Designing an antibody Fv against a DUF402 protein

A tryptophan sits among the β-strands of this binding site, with methionines and charged side chains for company. The target is a DUF402 domain-containing protein from Rhodobacterales, possibly just one domain of it. All structures and binding effects here are computed predictions, not experimental findings.

Target sequence: MSSMTDQLMAEQLAQHGTMQFAITAPTFRIKRPGARPLIFEGVELAMAMSFTPSLPNWYEVNLYRTSDQRFVVAVRLFFQSEAEQDQIRAWDFETLDQALEKLSQYDAGQDVRVSLDQADLSLPPAELAAMALELRARVDSARRHFASLLGEFFFELDTIKVPVPRGRA

Starting binder: VH: QVQLQQSGGGLVQPGGSMKIFCAASGFISSDDDMDWVRQSPEKGLEWVAEIAPDEYSTETYYAESVKGRFTITRDDSKSRMSLQMNSLRAEDTGIYYCSGRIKFTSYWGQGTTVTVSS VL: DIQLTQTPLSLPVSLGDQASISCRSSQSLVSSVLMYRIHWYLQKPGQSPKLLIYKDLIRASGVPDRFSGSGSGTDFTLKISSVEAEDLGVYFCSQTYVGTTFGGGTKLEIK

In silico complex, binder last:
């Protein structure tokens, strides 16, 4: 995708967010475990969620434009089990391109929980190999899950249309 | 299992003040958001205020109809939330619920009636 | 402010019927974002409201699968595939996109 196409999308999304601010200006608060929450006035530009009732966990991806003309991205991982703590990551950027690049580089493999202790390392080599293969399968599944969601997210971004008045130029 | 028990309320004259309380039993974390929602026949359910704590700060939010008159606070020493209501008006009359949510489970108090009448 | 308009105000049904309750938002901006900010509650007589559907799609804990949410644009629907006596009461939609507001309610009652 060319940089000129990316710049046009950024301008359309920024204009859309500006119009929404003139009408409404909600405050968003994104809690991040172990870090200060991001608090800003703005508009949520796009969102996608991979929830189905059969999944043990799912992602939510959010994009915001702030009133002071920055962009915020959140990646949230939710769990069906109330015993597991949800994971929330969020970042702010000066440009839309930086925000979208962060999403494109996000590695969902980092979200796979692994518990290895010294007792596991004493297992026979065949059992250690099976554990490693299972871990790899789980990482690959998480990466595919998130990539599919990003595809939906970028499709939603592409379908955002603002009726553009002709004749200002 | 989380249960919310409310107290306070009653009759007050216009311009008066009142404080209502919401006490949690069980393991509501000090990090969980809590809300006040009121209900009247004329306006139905109306969100009033929210207290949104975390390990770094506590934020409060108010509906425009009550901003400047109502103050939500949390008292960790008594494991309860309160709503101080000043300059009460007839339109503040209703049943006040405290409410919270942990994932997919909502918790609501039993309701406290506030009547603002001469 | 986002206004939510529910229809109908009263919905008489027979047990076993399918029921549909509508919620329409006054705001027409980014509709996919608004969808995930729509929630549904049930208030039974003499009780506090209880969450039924979160983010238009997610059933709250203990809610049977006969309840489902759907919608697009500014129009959202709660469906009950086969009404049971325990489902009677007043249903509210709410939005949390710009502040928090509630619909006016829909009373589900026996014919």
């Amino acid at each position: 995708m060319s940089s000129m196409t990316d710049q046009l999308m950024a301008e359309q999304l920024a204009q859309h967010g500006t119009m929404q601010f003139a009408i409404t200006a909600p405050t968003f608060r994104i809690k991040r475990p172990g870090a200060r929450p991001l608090i800003f006035e703005g508009v949520e530009l796009a969102m996608a969620m991979s929830f189905t009732p059969s999944l043990p966990n799912w992602y939510e991806v959010n994009l915001y434009r702030t009133s002071d003309q920055r962009f915020v991205v959140a990646v949230r991982l939710f769990f069906q089990s109330e015993a597991e703590q949800d994971q929330i990551r969020a970042w702010d950027f000066e440009t839309l391109d930086q925000a979208l690049e962060k999403l494109s580089q996000y590695d969902a493999g980092q979200d796979v929980r692994v518990s290895l202790d010294q007792a596991d390392l004493s297992l026979p080599p065949a059992e250690l190999a099976a554990m490693a293969l299972e871990l790899r399968a789980r990482v690959d599944s998480a990466r595919r899950h998130f990539a599919s969601l990003l595809g939906e997210f970028f499709f939603e971004l592409d379908t955002i249309k603002v009726p553009v008045p002709r004749g200002r130029a | 299992q989380v249960q919310l028990q409310q107290s306070g309320g009653g009759l007050v004259q216009p311009g008066g003040s009142m404080k209502i309380f919401c006490a949690a039993s069980g393991f509501i974390s000090s990090d969980d958001d809590m809300d006040w929602v009121r209900q009247s026949p004329e306006k139905g359910l109306e969100w009033v205020a929210e207290i949104a704590p975390d390990e770094y700060s506590t934020e409060t939010y108010y509906a425009e109809s009550v901003k400047g008159r109502f103050t939500i606070t949390r008292d960790d020493s008594k494991s309860r939330m309160s709503l101080q209501m000043n300059s009460l008006r007839a339109e503040d009359t209703g049943i006040y619920y405290c409410s919270g949510r942990i994932k997919f489970t909502s918790y609501w108090g039993q309701g406290t009636t506030v009547t603002v009448s001469s | 402010d986002i206004q939510l308009t529910q229809t109908p105000l009263s919905l008489p049904v027979s047990l076993g019927d399918q029921a549909s309750i509508s919620c329409r938002s006054s705001q027409s901006l980014v509709s996919s974002v608004l969808m995930y900010r729509i929630h549904w509650y049930l208030q039974k007589p003499g009780q506090s409201p209880k969450l039924l559907i979160y983010k238009d799609l997610i059933r709250a804990s203990g809610v049977p699968d006969r309840f489902s949410g759907s919608g697009s644009g500014t129009d959202f629907t709660l469906k009950i595939s086969s009404v049971e006596a325990e489902d009677l009461g007043v249903y509210f939609c709410s939005q949390t996109y710009v502040g928090t507001t509630f619909g006016g309610g829909t009373k589900l009652e026996i014919k």

Numbering runs sequentially along each chain. Binder residues carry VH or VL, and the rest belong to the target. Each trial mutates the current lead, initially the starting binder, and is compared with it.

1. Q: Is VH Y56D/VL V98L harmful or helpful to predicted binding? A: Harmful, apparently. In CDR-H2, VH Y56 lies along the target loop from G34 to P37 and hydrogen-bonds to the G34 backbone. The short aspartate only grazes R36, and VH P53 loses its backbone hydrogen bond to K31. VL L98 in CDR-L3 touches P26 just as valine does, so the missing ring is the likelier cause.

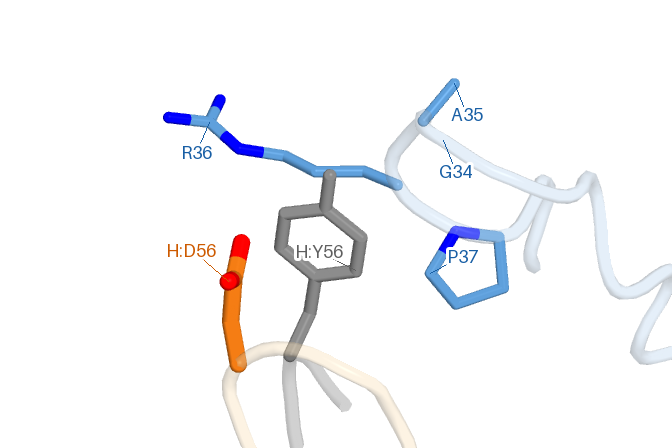
VH Y56D beside target G34, A35, R36 and P37, with the old side chain gray, the new one orange and target residues blue. Only one of the repeated predictions is pictured each time, with dashes for its possible hydrogen bonds; some don't hold up in repeat predictions, and the text doesn't count them.

2. Q: Which tag fits the prediction for VH A52W/VL R37V: better, worse or tie? A: Worse, by far. VH A52 in CDR-H2 rests against R29 and makes a backbone hydrogen bond to it. VL R37 in CDR-L1 forms a salt bridge with E44 and touches M47. The variant has no reliable placement. Tryptophan may crowd R29, and valine cannot pair with E44, but this trial cannot separate the two.

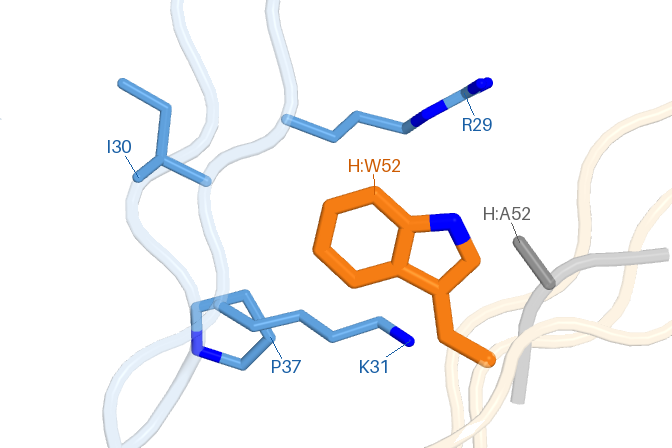
VH A52W with target R29, I30, K31 and P37.

3. Q: Would VL K55I be a predicted gain or loss for binding? A: A large loss. This CDR-L2 lysine lies against M49 and forms a salt bridge with E60, both on strands. With isoleucine, no convincing complex emerges. The position probably needs lysine's combination of a long, greasy stem and a charged tip.

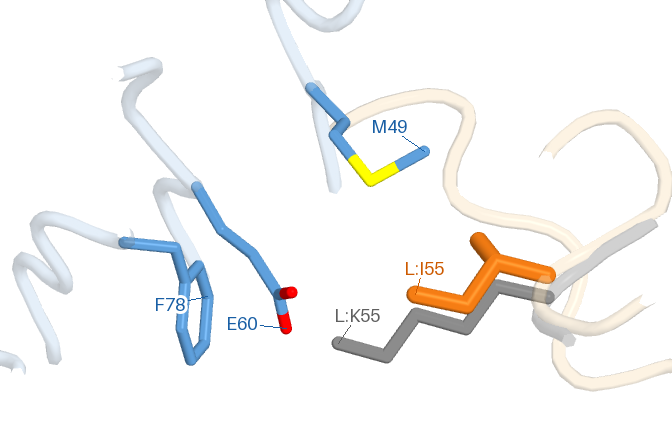
VL K55I laid onto the earlier design's pose, with target M49, E60 and F78.

4. Q: Is the binder predicted to bind better with VH E55L/VL R37N? A: No, worse. VH E55 in CDR-H2 only brushes G34 and A35, whereas VL R37 has its salt bridge to E44. The variant's position on the target is uncertain. Asparagine may be too short to reach E44, though the leucine could also contribute.

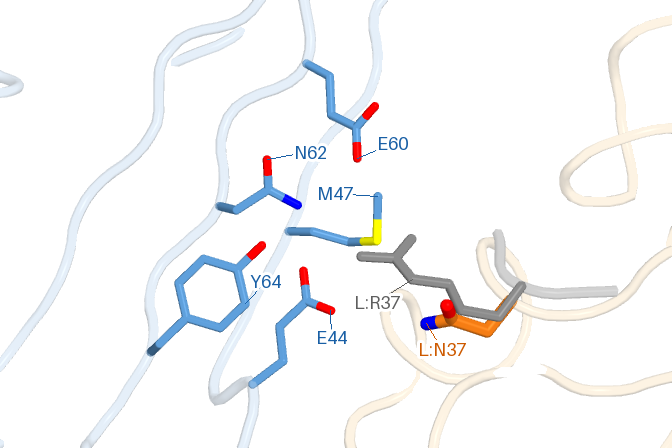
VL R37N with target E44, M47, E60, N62 and Y64.

5. Q: Does VH A52D/VL V30G gain or lose predicted affinity? A: It loses a great deal. In the current lead, VH A52 sits against R29, while VL V30 in CDR-L1 hardly reaches L45. The variant yields no dependable structure of the complex, so contacts cannot explain the drop. One possibility is that glycine loosens CDR-L1.

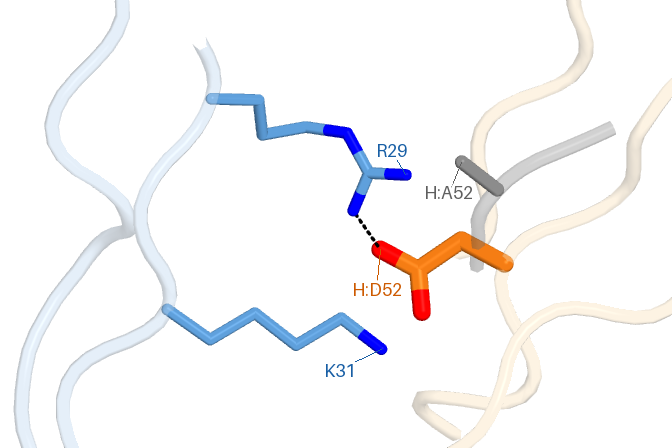
VH A52D with target R29 and K31.

6. Q: Can you tell me whether modelled binding gets worse or better with VH P53E/VL Y97D? A: Worse, most likely. In CDR-H2, glutamate gives up the backbone hydrogen bond from VH P53 to K31. In CDR-L3, the lightly engaged VL Y97 becomes an aspartate close to E44, where like charges may repel. VH E59 also loses touch with R29, and VL I58 with M49. Either mutation could be responsible.

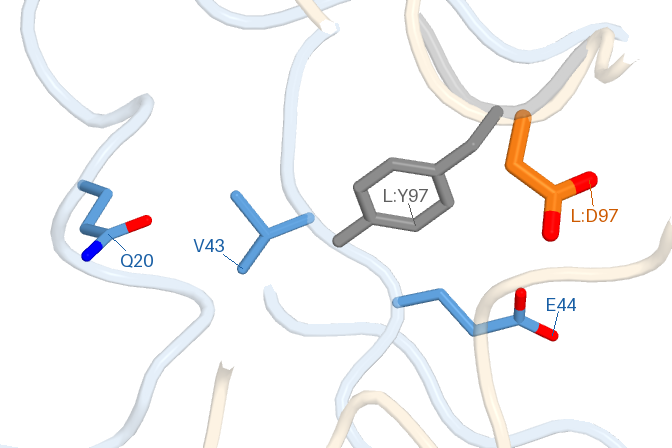
VL Y97D with target Q20, V43 and E44.

7. Q: Is VL V98N predicted to be harmful or helpful? A: Helpful, apparently. Asparagine keeps valine's contact with P26, and neighbouring VL Y97 now settles against P26 and F28. A small polar residue may let CDR-L3 sit more snugly on this target loop. The variant becomes the current lead.

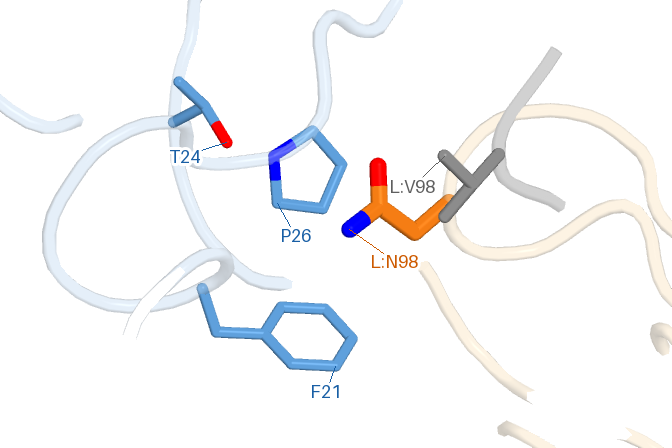
VL V98N with target F21, T24 and P26.

8. Q: Should VL R37V alone be tagged better, worse or tie in predicted binding? A: Much worse. The arginine pairs with E44 and touches M47, although it also lies near the like-charged R76. With valine, the binder cannot be placed with confidence. A short, nonpolar side chain presumably leaves E44 without a partner, and this mutation could by itself account for trial 2.

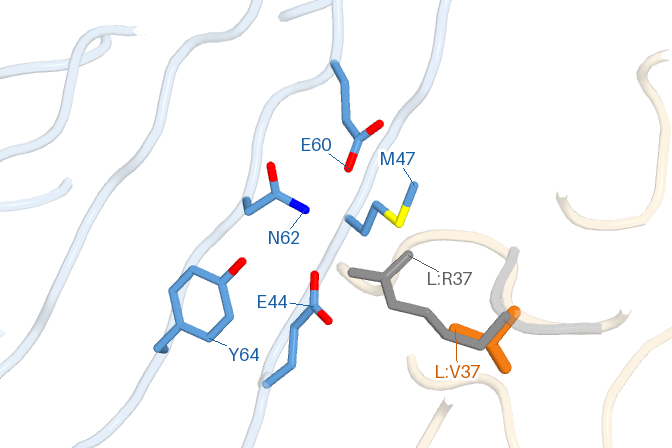
VL R37V laid onto the earlier design's pose, with target E44, M47, E60, N62 and Y64.

9. Q: Would VL S28W/Y97K be a gain or a loss for modelled binding? A: A heavy loss. VL S28 in CDR-L1 has no stable target contact. VL Y97 now rests on P26, F28 and E44 and hydrogen-bonds to the E44 backbone. No trustworthy arrangement appears for the variant. Lysine may fit that partly hydrophobic patch poorly, or tryptophan may disturb CDR-L1.

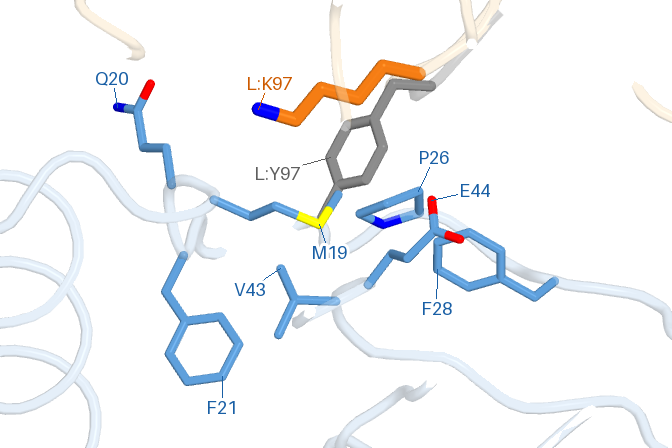
VL Y97K with target residues including P26, F28, V43 and E44.

10. Q: Does the binder do better in the model with VH D54E/VL Y97E? A: No, far worse. VH D54 in CDR-H2 forms a salt bridge with R29 and touches K31 and P37. Glutamate keeps the charge, but its extra length may spoil the fit. VL E97 would meanwhile bring an acid toward E44. The complex is too uncertain to test either idea.

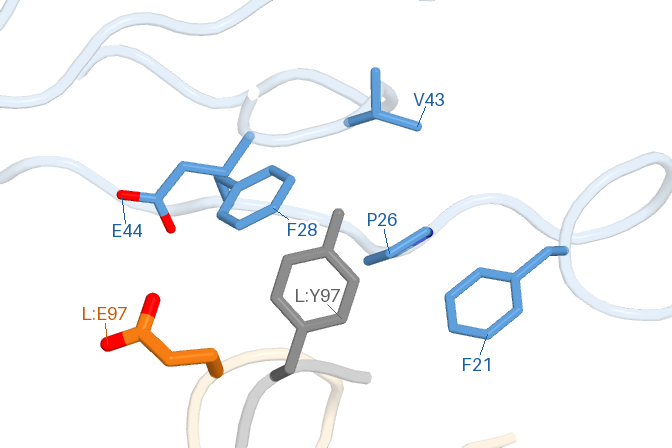
VL Y97E laid onto the earlier design's pose, with target F21, P26, F28, V43 and E44.

11. Q: Is VL R37Y/L57V expected to gain or lose affinity? A: It is expected to lose a lot. The pair removes the arginine that bridges to E44 and shortens the CDR-L2 leucine that leans on M49. The model settles on no clear binding mode, so the loss cannot be assigned to either mutation.

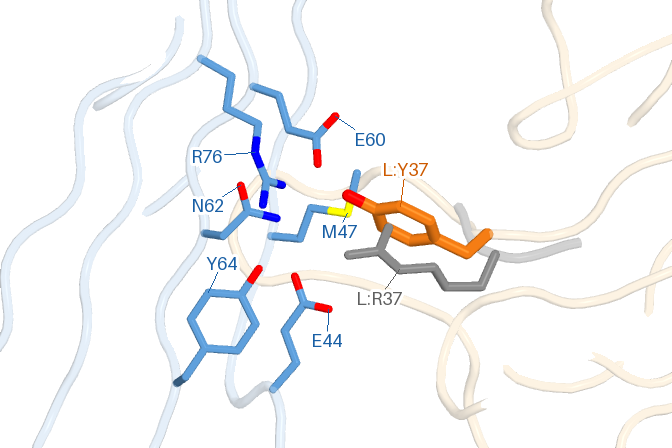
VL R37Y laid onto the earlier design's pose, with target E44, M47, E60, N62, Y64 and R76.

12. Q: Does predicted binding get worse or better with VH Y56R? A: Much worse, most likely. Arginine hydrogen-bonds to the backbone of G34 and A35, but of tyrosine's close packing it keeps only that with A35. The binder shifts: VH D33 and VH P53 lose their bonds to K31, and VL Y97 leaves F28. Together with trial 1, this suggests that the loop prefers a flat ring to a charge of either sign.

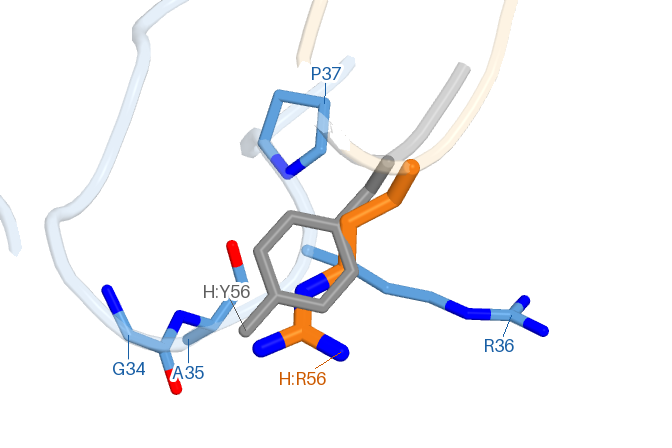
VH Y56R with target G34, A35, R36 and P37.

13. Q: Is VL Y97A harmful or helpful in the model? A: Neither, apparently. Alanine gives up tyrosine's contacts with P26, F28 and E44 and only skims F21. New contacts, VH Y61 with T27 and VL Y36 with A48, may compensate. The ring therefore seems dispensable, and the earlier losses here may reflect added charge or the accompanying mutations. The current lead keeps its tyrosine.

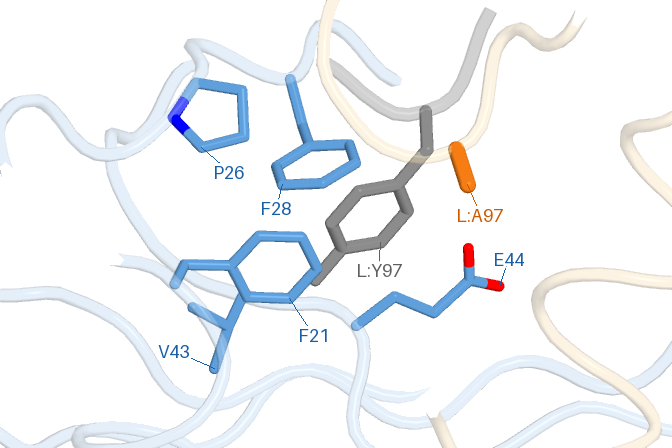
VL Y97A with target F21, P26, F28, V43 and E44.

14. Q: How would you tag the prediction for VH T105R/VL R37Y: better, worse or tie? A: Better. In CDR-H3, the hydrogen bond from VH T105 to E82 becomes a salt bridge. VL Y37 lies against E44 and hydrogen-bonds to it, with no positive charge near R76. Neither mutation is tested alone, but tyrosine can evidently replace the arginine here, which casts suspicion on VL L57V in trial 11. Both mutations enter the current lead.

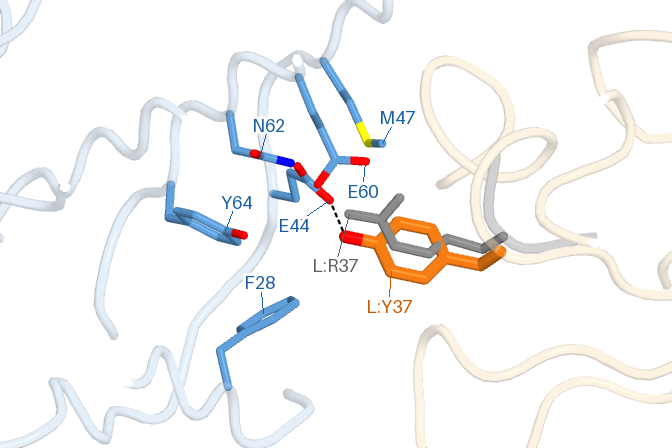
VL R37Y with target F28, E44, M47, E60, N62 and Y64.

15. Q: Would VH A52D/VL S31G be a gain or a loss for predicted binding? A: Neither one. VH D52 keeps the backbone hydrogen bond to R29 and adds salt bridges with R29 and K31. VL G31 in CDR-L1 faintly touches E156 and I160, where serine has no steady contact. Elsewhere contacts come and go: VH E59 gains one with R29, while VL V33 loses one with M47. The cost of burying a charge may offset the new bridges. Aspartate seems tolerable here, so trial 5 may owe more to VL V30G. The current lead stays.

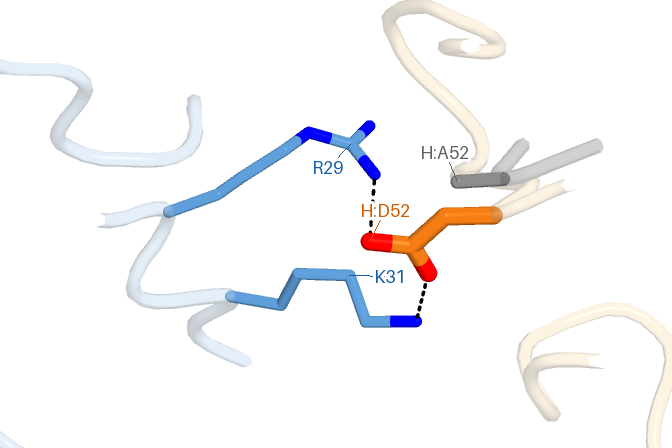
VH A52D with target R29 and K31.

16. Q: Is the binder predicted to bind better with VH I102R/VL L57F? A: Yes, better. Position VH 102 in CDR-H3 has no steady target contact before or after, but adjacent VH K103 rearranges. It leaves S81, E82 and E84 and nestles against W58, F78 and D86. VL F57 keeps leucine's contact with M49, and aromatic rings often pair well with methionine. The credit cannot be divided, and both mutations are kept.

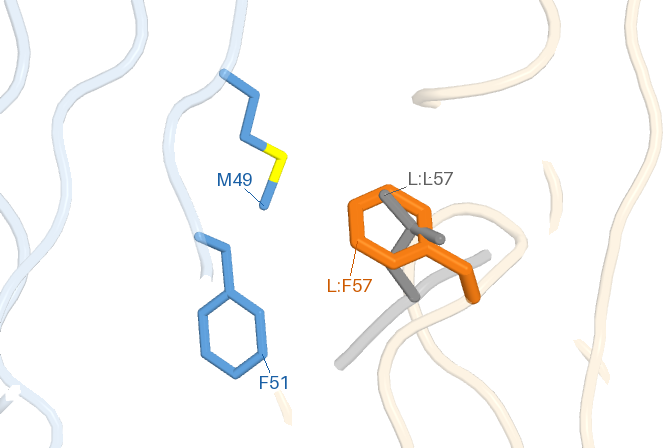
VL L57F with target M49 and F51.

The best design overall comes from trial 16. It carries VH I102R/T105R and VL R37Y/L57F/V98N, has a confidently modelled interface, and is predicted to bind far better than the starting binder.

Final binder: VH: QVQLQQSGGGLVQPGGSMKIFCAASGFISSDDDMDWVRQSPEKGLEWVAEIAPDEYSTETYYAESVKGRFTITRDDSKSRMSLQMNSLRAEDTGIYYCSGRRKFRSYWGQGTTVTVSS VL: DIQLTQTPLSLPVSLGDQASISCRSSQSLVSSVLMYYIHWYLQKPGQSPKLLIYKDFIRASGVPDRFSGSGSGTDFTLKISSVEAEDLGVYFCSQTYNGTTFGGGTKLEIK

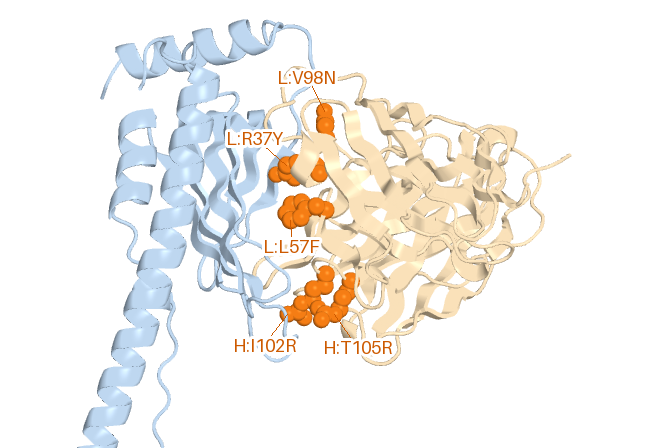
The whole final complex, with the target pale blue, the binder pale orange and side chains that differ from the start as orange spheres.

What does this target want? On its strands, the predictions favor hydrophobic cover for M47, M49, F51 and W58, supplied by VL Y36, VL F57, VL I58 and VH F104. They also favor partners for its acids: lysine at VL 55 for E60, lysine at VH 103 for D86, arginine at VH 105 for E82, and a long hydrogen-bond donor such as tyrosine or arginine at VL 37 for E44.

From R29 to P37, the favored residues are a small one at VH 52, an aspartate at VH 54 facing R29, and tyrosine at VH 56. Near P26, asparagine suits VL 98, and in the final model it hydrogen-bonds to the T24 backbone.

The clearest things to avoid are isoleucine at VL 55, valine at VL 37 and arginine at VH 56. Charge at VL 97, bulk at VH 52 and valine at VL 57 also look unfavorable, though that evidence comes only from paired mutations.